The target was a fungal-type protein kinase domain-containing protein from Agaricales.

Target sequence, possibly a single domain of the protein: MPWPEGVVEQFEIVDLYTSEESEFYGPFNSLLADLFPSSEHYQVSPQAKRIDESLDFTFQYIVRRRLIPVFFLEIKTFRSLTLLSARGSADNEMRRSFREFASGTTPIPTLYGLSAFGPQFCVYVFQSDTRRIDPPAIARDLVVINDTAPADRWAYNLLEPTGEAKLREIVNAVKGMSAGL

Starting minibinder sequence: LTPEQIAALREEERYLERLLRELLARRREMRGPESYKYTAKQKRNIEEIIGELEARLRATRRALQ

All structures and effects described here came from computation, and none from experiment.

We begin with E52Y, in the binder's second helix, which made the modelled interaction much weaker than in the starting design, our initial reference. The glutamate had formed a salt bridge with target R79. With tyrosine in its place, the binder could not be positioned reliably on the target. A neutral ring cannot balance an arginine's charge, so the lost pairing was a likely cause.

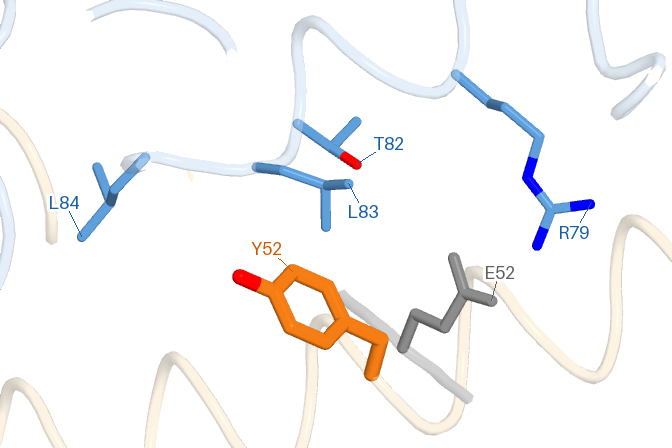
E52Y is shown with the old side chain in gray, the new one in orange, and target R79, T82, L83 and L84 in blue. Each close-up shows one of several predicted models, with close polar atoms joined by dashes; a bond that most other predictions lack is treated as absent in the text.

One residue along, L53V strengthened the modelled interaction. Leucine had rested against target T82, and valine did the same, so the contacts alone did not explain the gain. Valine is shorter and branches closer to the backbone, which perhaps let it fit more comfortably beside the small threonine. This variant became the reference.

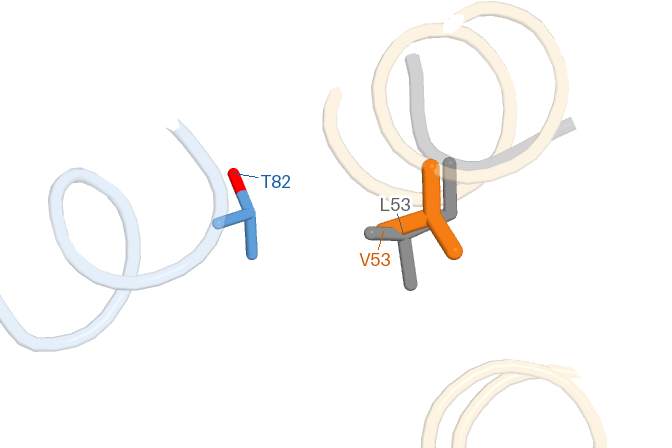
L53V is shown beside target T82.

With Q5Y/N45V, the predicted interaction became far weaker. In the reference, Q5 in the binder's first helix had hydrogen-bonded to target D141, while N45 in the second had hydrogen-bonded to target D15 and leaned against Y17. The variant gave no dependable model of the complex. Valine's side chain cannot form hydrogen bonds, and tyrosine places its polar group quite differently from glutamine, so either change could have been responsible.

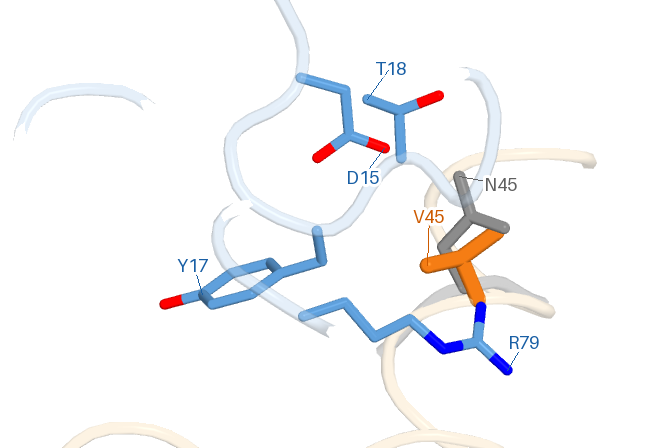
N45V is overlaid on the reference pose, near target D15, Y17, T18 and R79.

The change I46V left the modelled interaction about as strong as before. Isoleucine at this second-helix position had touched the ring of target Y17, and valine, one carbon smaller, still reached it. That extra carbon apparently contributed little. The reference stayed as it was.

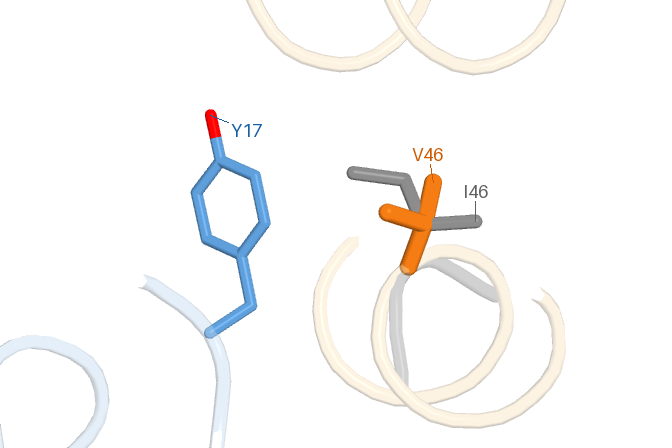
I46V appears next to target Y17.

Moving to the first helix, Y15V/R26I weakened the modelled interaction greatly. Binder Y15 had lain against target A151, whereas binder R26 had only grazed target Y17. No trustworthy arrangement emerged for the variant. Valine may have been too short to cover the surface that the ring had reached, although the loss of the arginine could also have mattered.

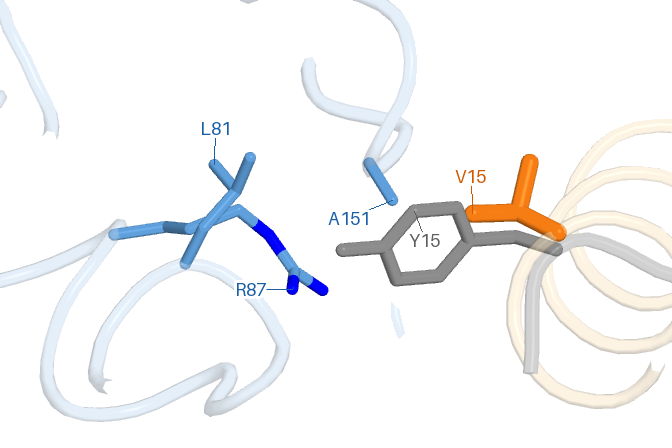
Y15V is drawn with target L81, R87 and A151.

The variant L1V/A8Q/Q42D came out far weaker in the prediction. Binder L1, at the tip of the chain, and A8, in the first helix, had made only glancing contact with target V144 and T148, respectively. In the second helix, binder Q42 had sat against target D15. An aspartate there would bring like charges together, which made Q42D a natural suspect, but it was not tested alone and the model was too uncertain to show new contacts.

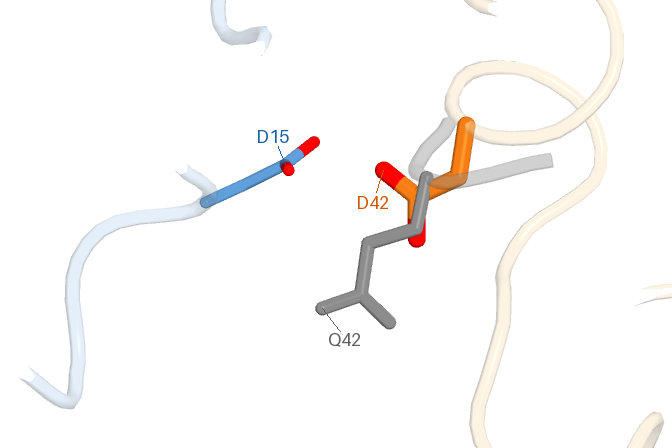
Q42D is shown alongside target D15.

On its own, N45D sharply weakened the modelled interaction. Asparagine and aspartate have nearly the same shape, so this was a fairly clean test of chemistry. The amide could donate a hydrogen bond to target D15, whereas a carboxylate has no hydrogen to offer and would repel that acid. This probably explained why the binder no longer found a well-defined position.

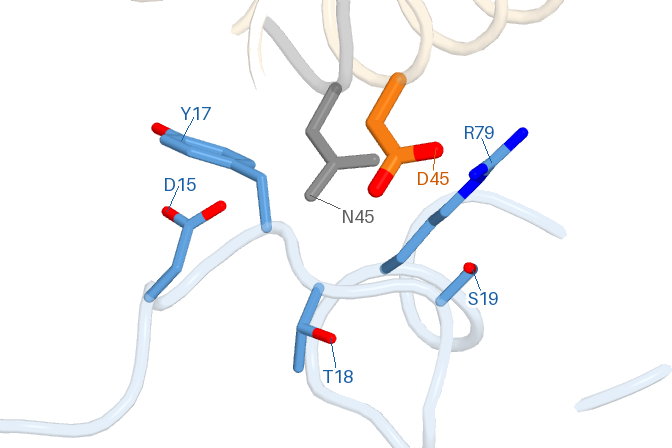
N45D appears among target D15, Y17, T18, S19 and R79.

A weaker modelled interaction followed from Q42F. Glutamine had contacted target D15, and phenylalanine kept that contact while also reaching target Y17. Notice that touching more of the target did not help here. Setting a nonpolar ring against an aspartate may have deprived the charge of water without supplying a polar partner in return.

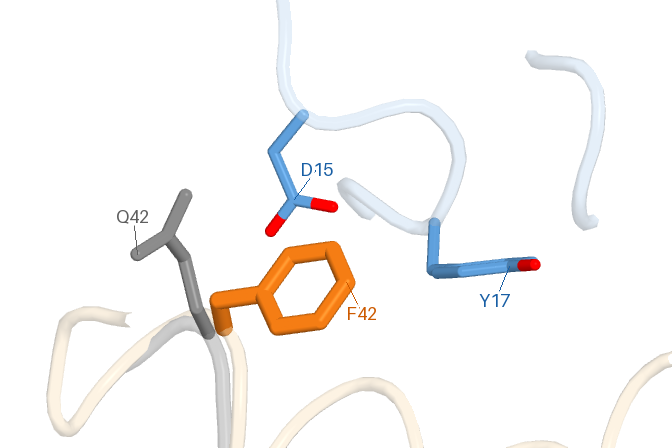
Q42F is drawn with target D15 and Y17.

Changing both helices with R26I/R56Y left the predicted interaction much weaker. In the reference, binder R26 had merely brushed target Y17, while binder R56, in the second helix, had rested on target L84 and formed a salt bridge with D147. The variant could not be placed with confidence. Losing the salt bridge was one possible reason, but R26I had also been part of Y15V/R26I, so that arginine might have mattered more than its light contact suggested.

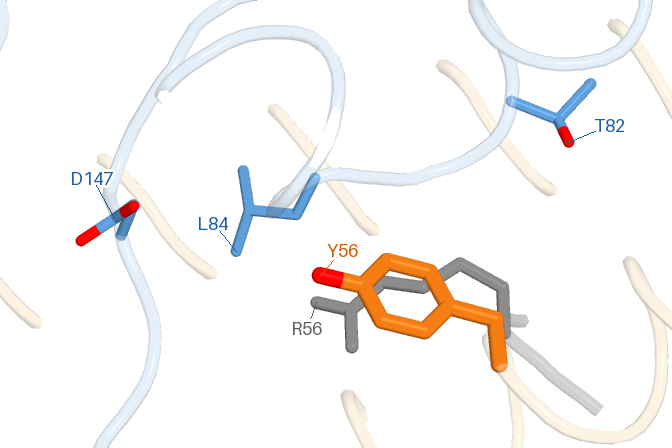
R56Y is shown near target T82, L84 and D147.

For R10E/I46V/R56L, the modelled interaction got weaker. Position 10, in the binder's first helix, made no lasting contact with either side chain, and binder V46 still met target Y17. Leucine at 56 traded the arginine's contacts with target L84 and D147 for T82 and L83. Since I46V alone had been neutral, the cost probably came from the missing salt bridge or from an indirect effect of reversing the charge at position 10.

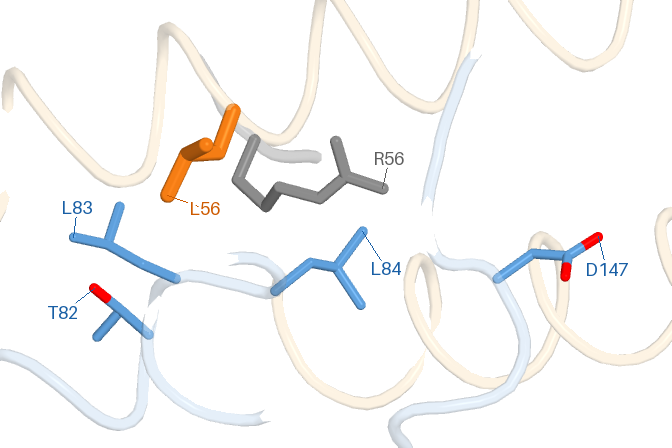
R56L appears with target T82, L83, L84 and D147.

The combination Y15F/N45D produced a far weaker modelled interaction. Phenylalanine kept the tyrosine's contact with target A151 and extended to L81, which looked harmless. Binder D45, however, gave up the hydrogen bond to target D15 and the contact with Y17, and its negative charge lay close to that of D15. Together with the result for N45D alone, this pointed to repulsion as the likely problem.

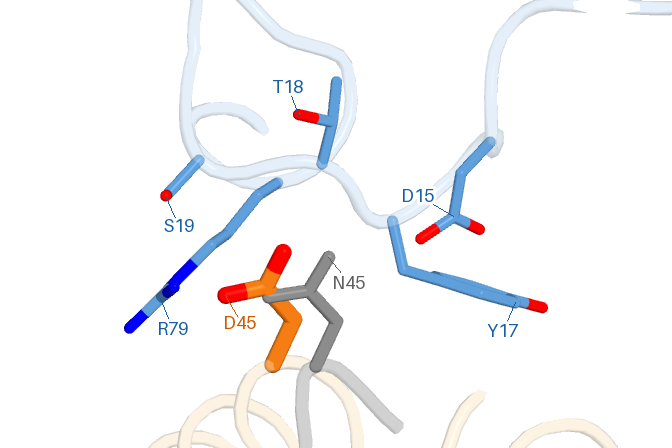
N45D, from Y15F/N45D, is drawn with target D15, Y17, T18, S19 and R79.

With E12D/L19H/Q42R, the modelled interaction weakened severely. The contacts offered little explanation. In the binder's first helix, D12 retained the salt bridge to target R87, and H19 touched target F78 and T82 as leucine had. Binder R42 stayed against target D15 and even added a salt bridge to it, plus a hydrogen bond to the backbone of target I13. Perhaps the shorter acid strained its pairing, or polar histidine suited a greasy patch poorly, but none of these changes was isolated.

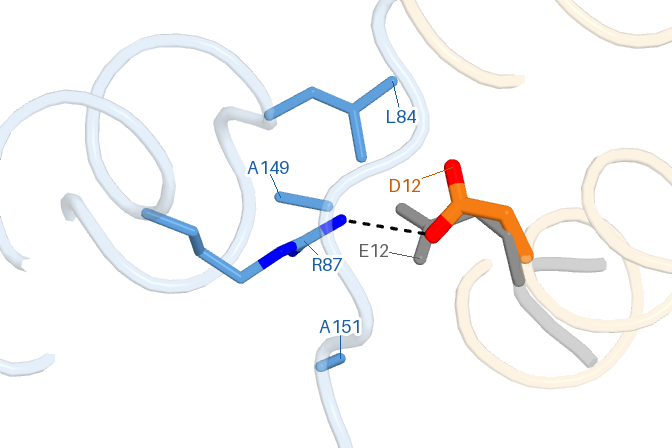
E12D is shown among target L84, R87, A149 and A151.

Next came N45H/E52Y, and the predicted interaction was much weaker. It removed both the asparagine that had engaged target D15 and Y17 and the glutamate that had paired with target R79, and no credible complex resulted. Because E52Y had been very damaging by itself, this variant told us little about histidine at binder position 45.

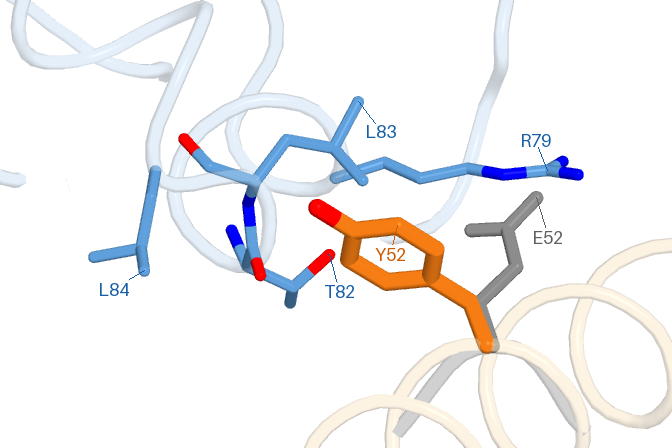
E52Y is overlaid on the reference pose, beside target R79, T82, L83 and L84.

The pair Y15W/I49V made no appreciable difference to the modelled strength. Tryptophan kept the contact with target A151 and spread onto L81 and T82. In the second helix, valine met target Y17 and R79 just as isoleucine had. Binder position 15 seemed to have room for a larger ring, though a gain from one change could have masked a loss from the other. The reference still carried only L53V.

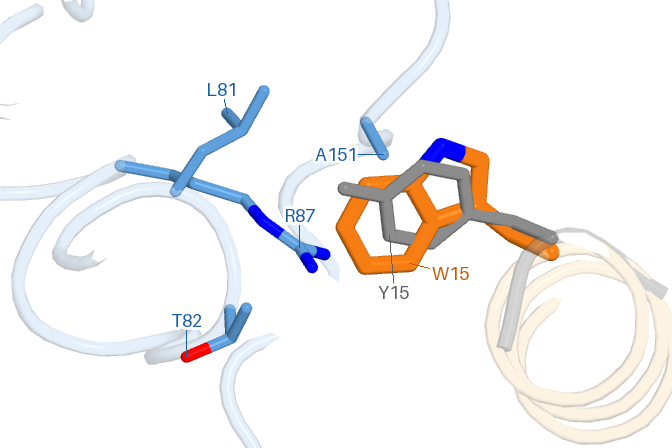
Y15W appears with target L81, T82, R87 and A151.

With Y15F/L19F/I46V, the modelled interaction got stronger. Binder F15 covered target L81 and T82 as well as A151. Binder F19 kept leucine's contacts with target F78 and T82 and added Y17, which binder V46 continued to touch. Elsewhere, binder E12 settled against target L84, and binder R26 against target Y17.

The phenylalanines sat about one helical turn apart, where they plausibly formed a continuous nonpolar face, with F19 meeting the target's own aromatic rings. Neither was tested alone, so the credit belonged to the set. All three changes were carried into the new reference.

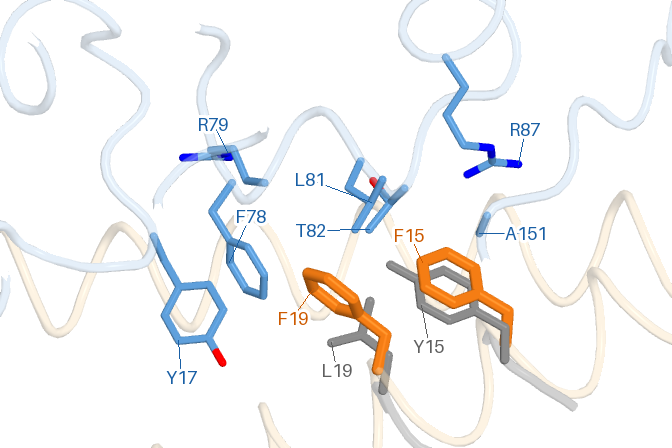
Y15F and L19F are shown with target residues including Y17, F78, L81, T82 and A151.

Against that reference, L9A/R56Y left the predicted interaction essentially unchanged. Binder L9, in the first helix, had no persistent partner, and alanine only skimmed target I145. Binder R56 had by now been resting on target L83, without the salt bridge to D147, and tyrosine kept that contact and added T82. A hydrogen bond also appeared between binder Q5 and target D141. Tyrosine at 56 was therefore tolerated here, suggesting that the result for R26I/R56Y had depended on R26I or on the earlier surroundings. Neither change was kept.

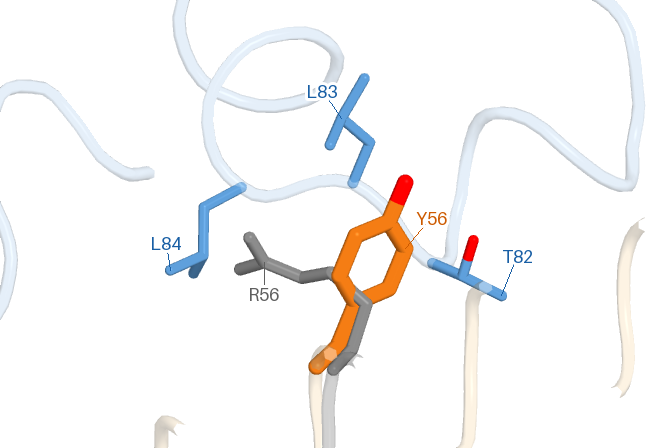
R56Y is drawn beside target T82, L83 and L84.

A large drop in modelled strength came with F19V/Q42Y. Binder F19 had spanned target Y17, F78 and T82, and binder Q42 had lain against target D15. The variant's placement was too uncertain to interpret. Valine probably could not fill the ring's space, while tyrosine at 42 may have repeated the difficulty seen with phenylalanine there.

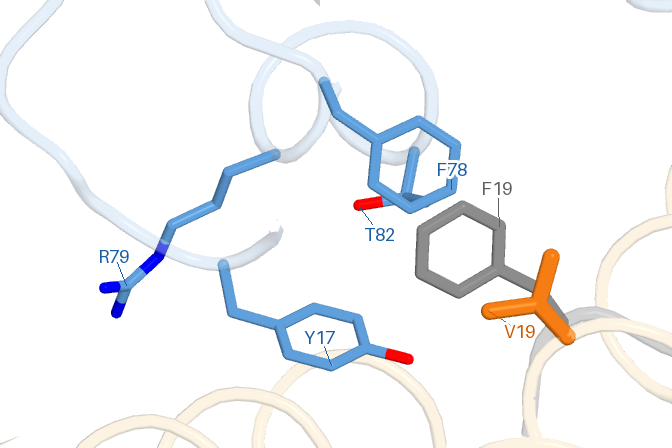
F19V appears among target Y17, F78, R79 and T82.

The variant E11R/I49S made the modelled interaction stronger. In the binder's first helix, E11 had lacked a stable partner, and arginine made only marginal contact with target D152. Serine at 49 largely withdrew from target Y17 and R79, which isoleucine had pressed against. Meanwhile, binder L16 gained contact with target T82, and binder E12 left target L84 and came near the like charge of D147.

These contacts did not clearly account for the gain. The arginine may have offered a longer-range attraction to target D152, or the small serine may have let the helices settle differently. Both changes were kept.

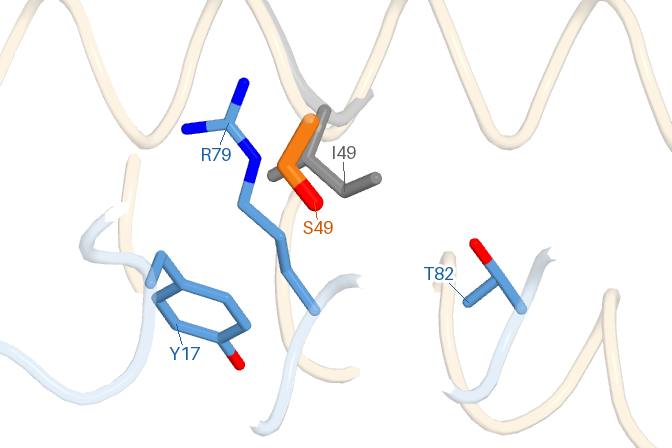
I49S is shown with target Y17, R79 and T82.

That made E11R/Y15F/L19F/I46V/I49S/L53V the best design of the series, with a confidently modelled interface and a predicted interaction far stronger than at the start.

Its sequence: LTPEQIAALRREERFLERFLRELLARRREMRGPESYKYTAKQKRNVEESIGEVEARLRATRRALQ

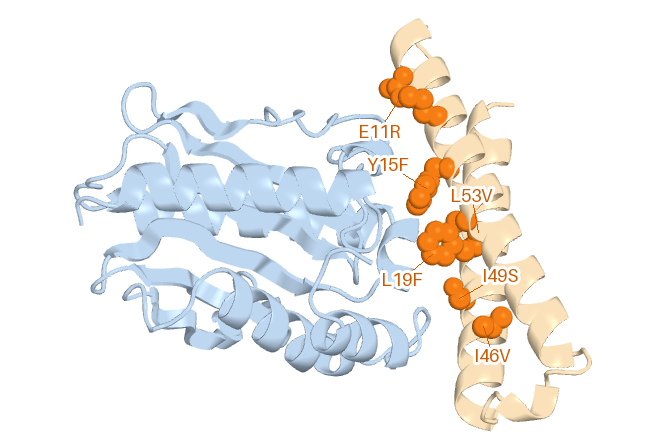
The whole final complex is shown with the target in pale blue, the binder in pale orange, and the side chains that differ from the start as orange spheres.

So what did this target want from a binder? On the first helix, the predictions favored aromatic side chains at positions 15 and 19, with phenylalanines covering target Y17, F78, L81, T82 and A151. Around them, binder L23, R26 and V46 enclosed target Y17, while binder L16 and V53 met target T82. Compact side chains suited this part of the second helix: valine was preferred to leucine at 53 and sufficed at 46, and serine was accommodated at 49, at least alongside E11R.

The predictions also favored well-matched polar partners. Binder E12 paired with target R87, binder K41 with target E23, and binder E48 and E52 with target R79. Near target D15, neutral amides fared best, with glutamine at binder position 42 and an asparagine at 45 that hydrogen-bonded to target D15 and R79.

The clearest things to avoid were an acid at binder position 45, a phenylalanine at 42, and trading the glutamate at 52 for tyrosine. Shrinking 15 or 19 to valine and replacing R26 with isoleucine also looked unfavorable, though only combined changes supported that. Extra contacts alone did not guarantee a stronger predicted interaction, and the best design combined broad nonpolar coverage with the amides and salt bridges that surrounded it.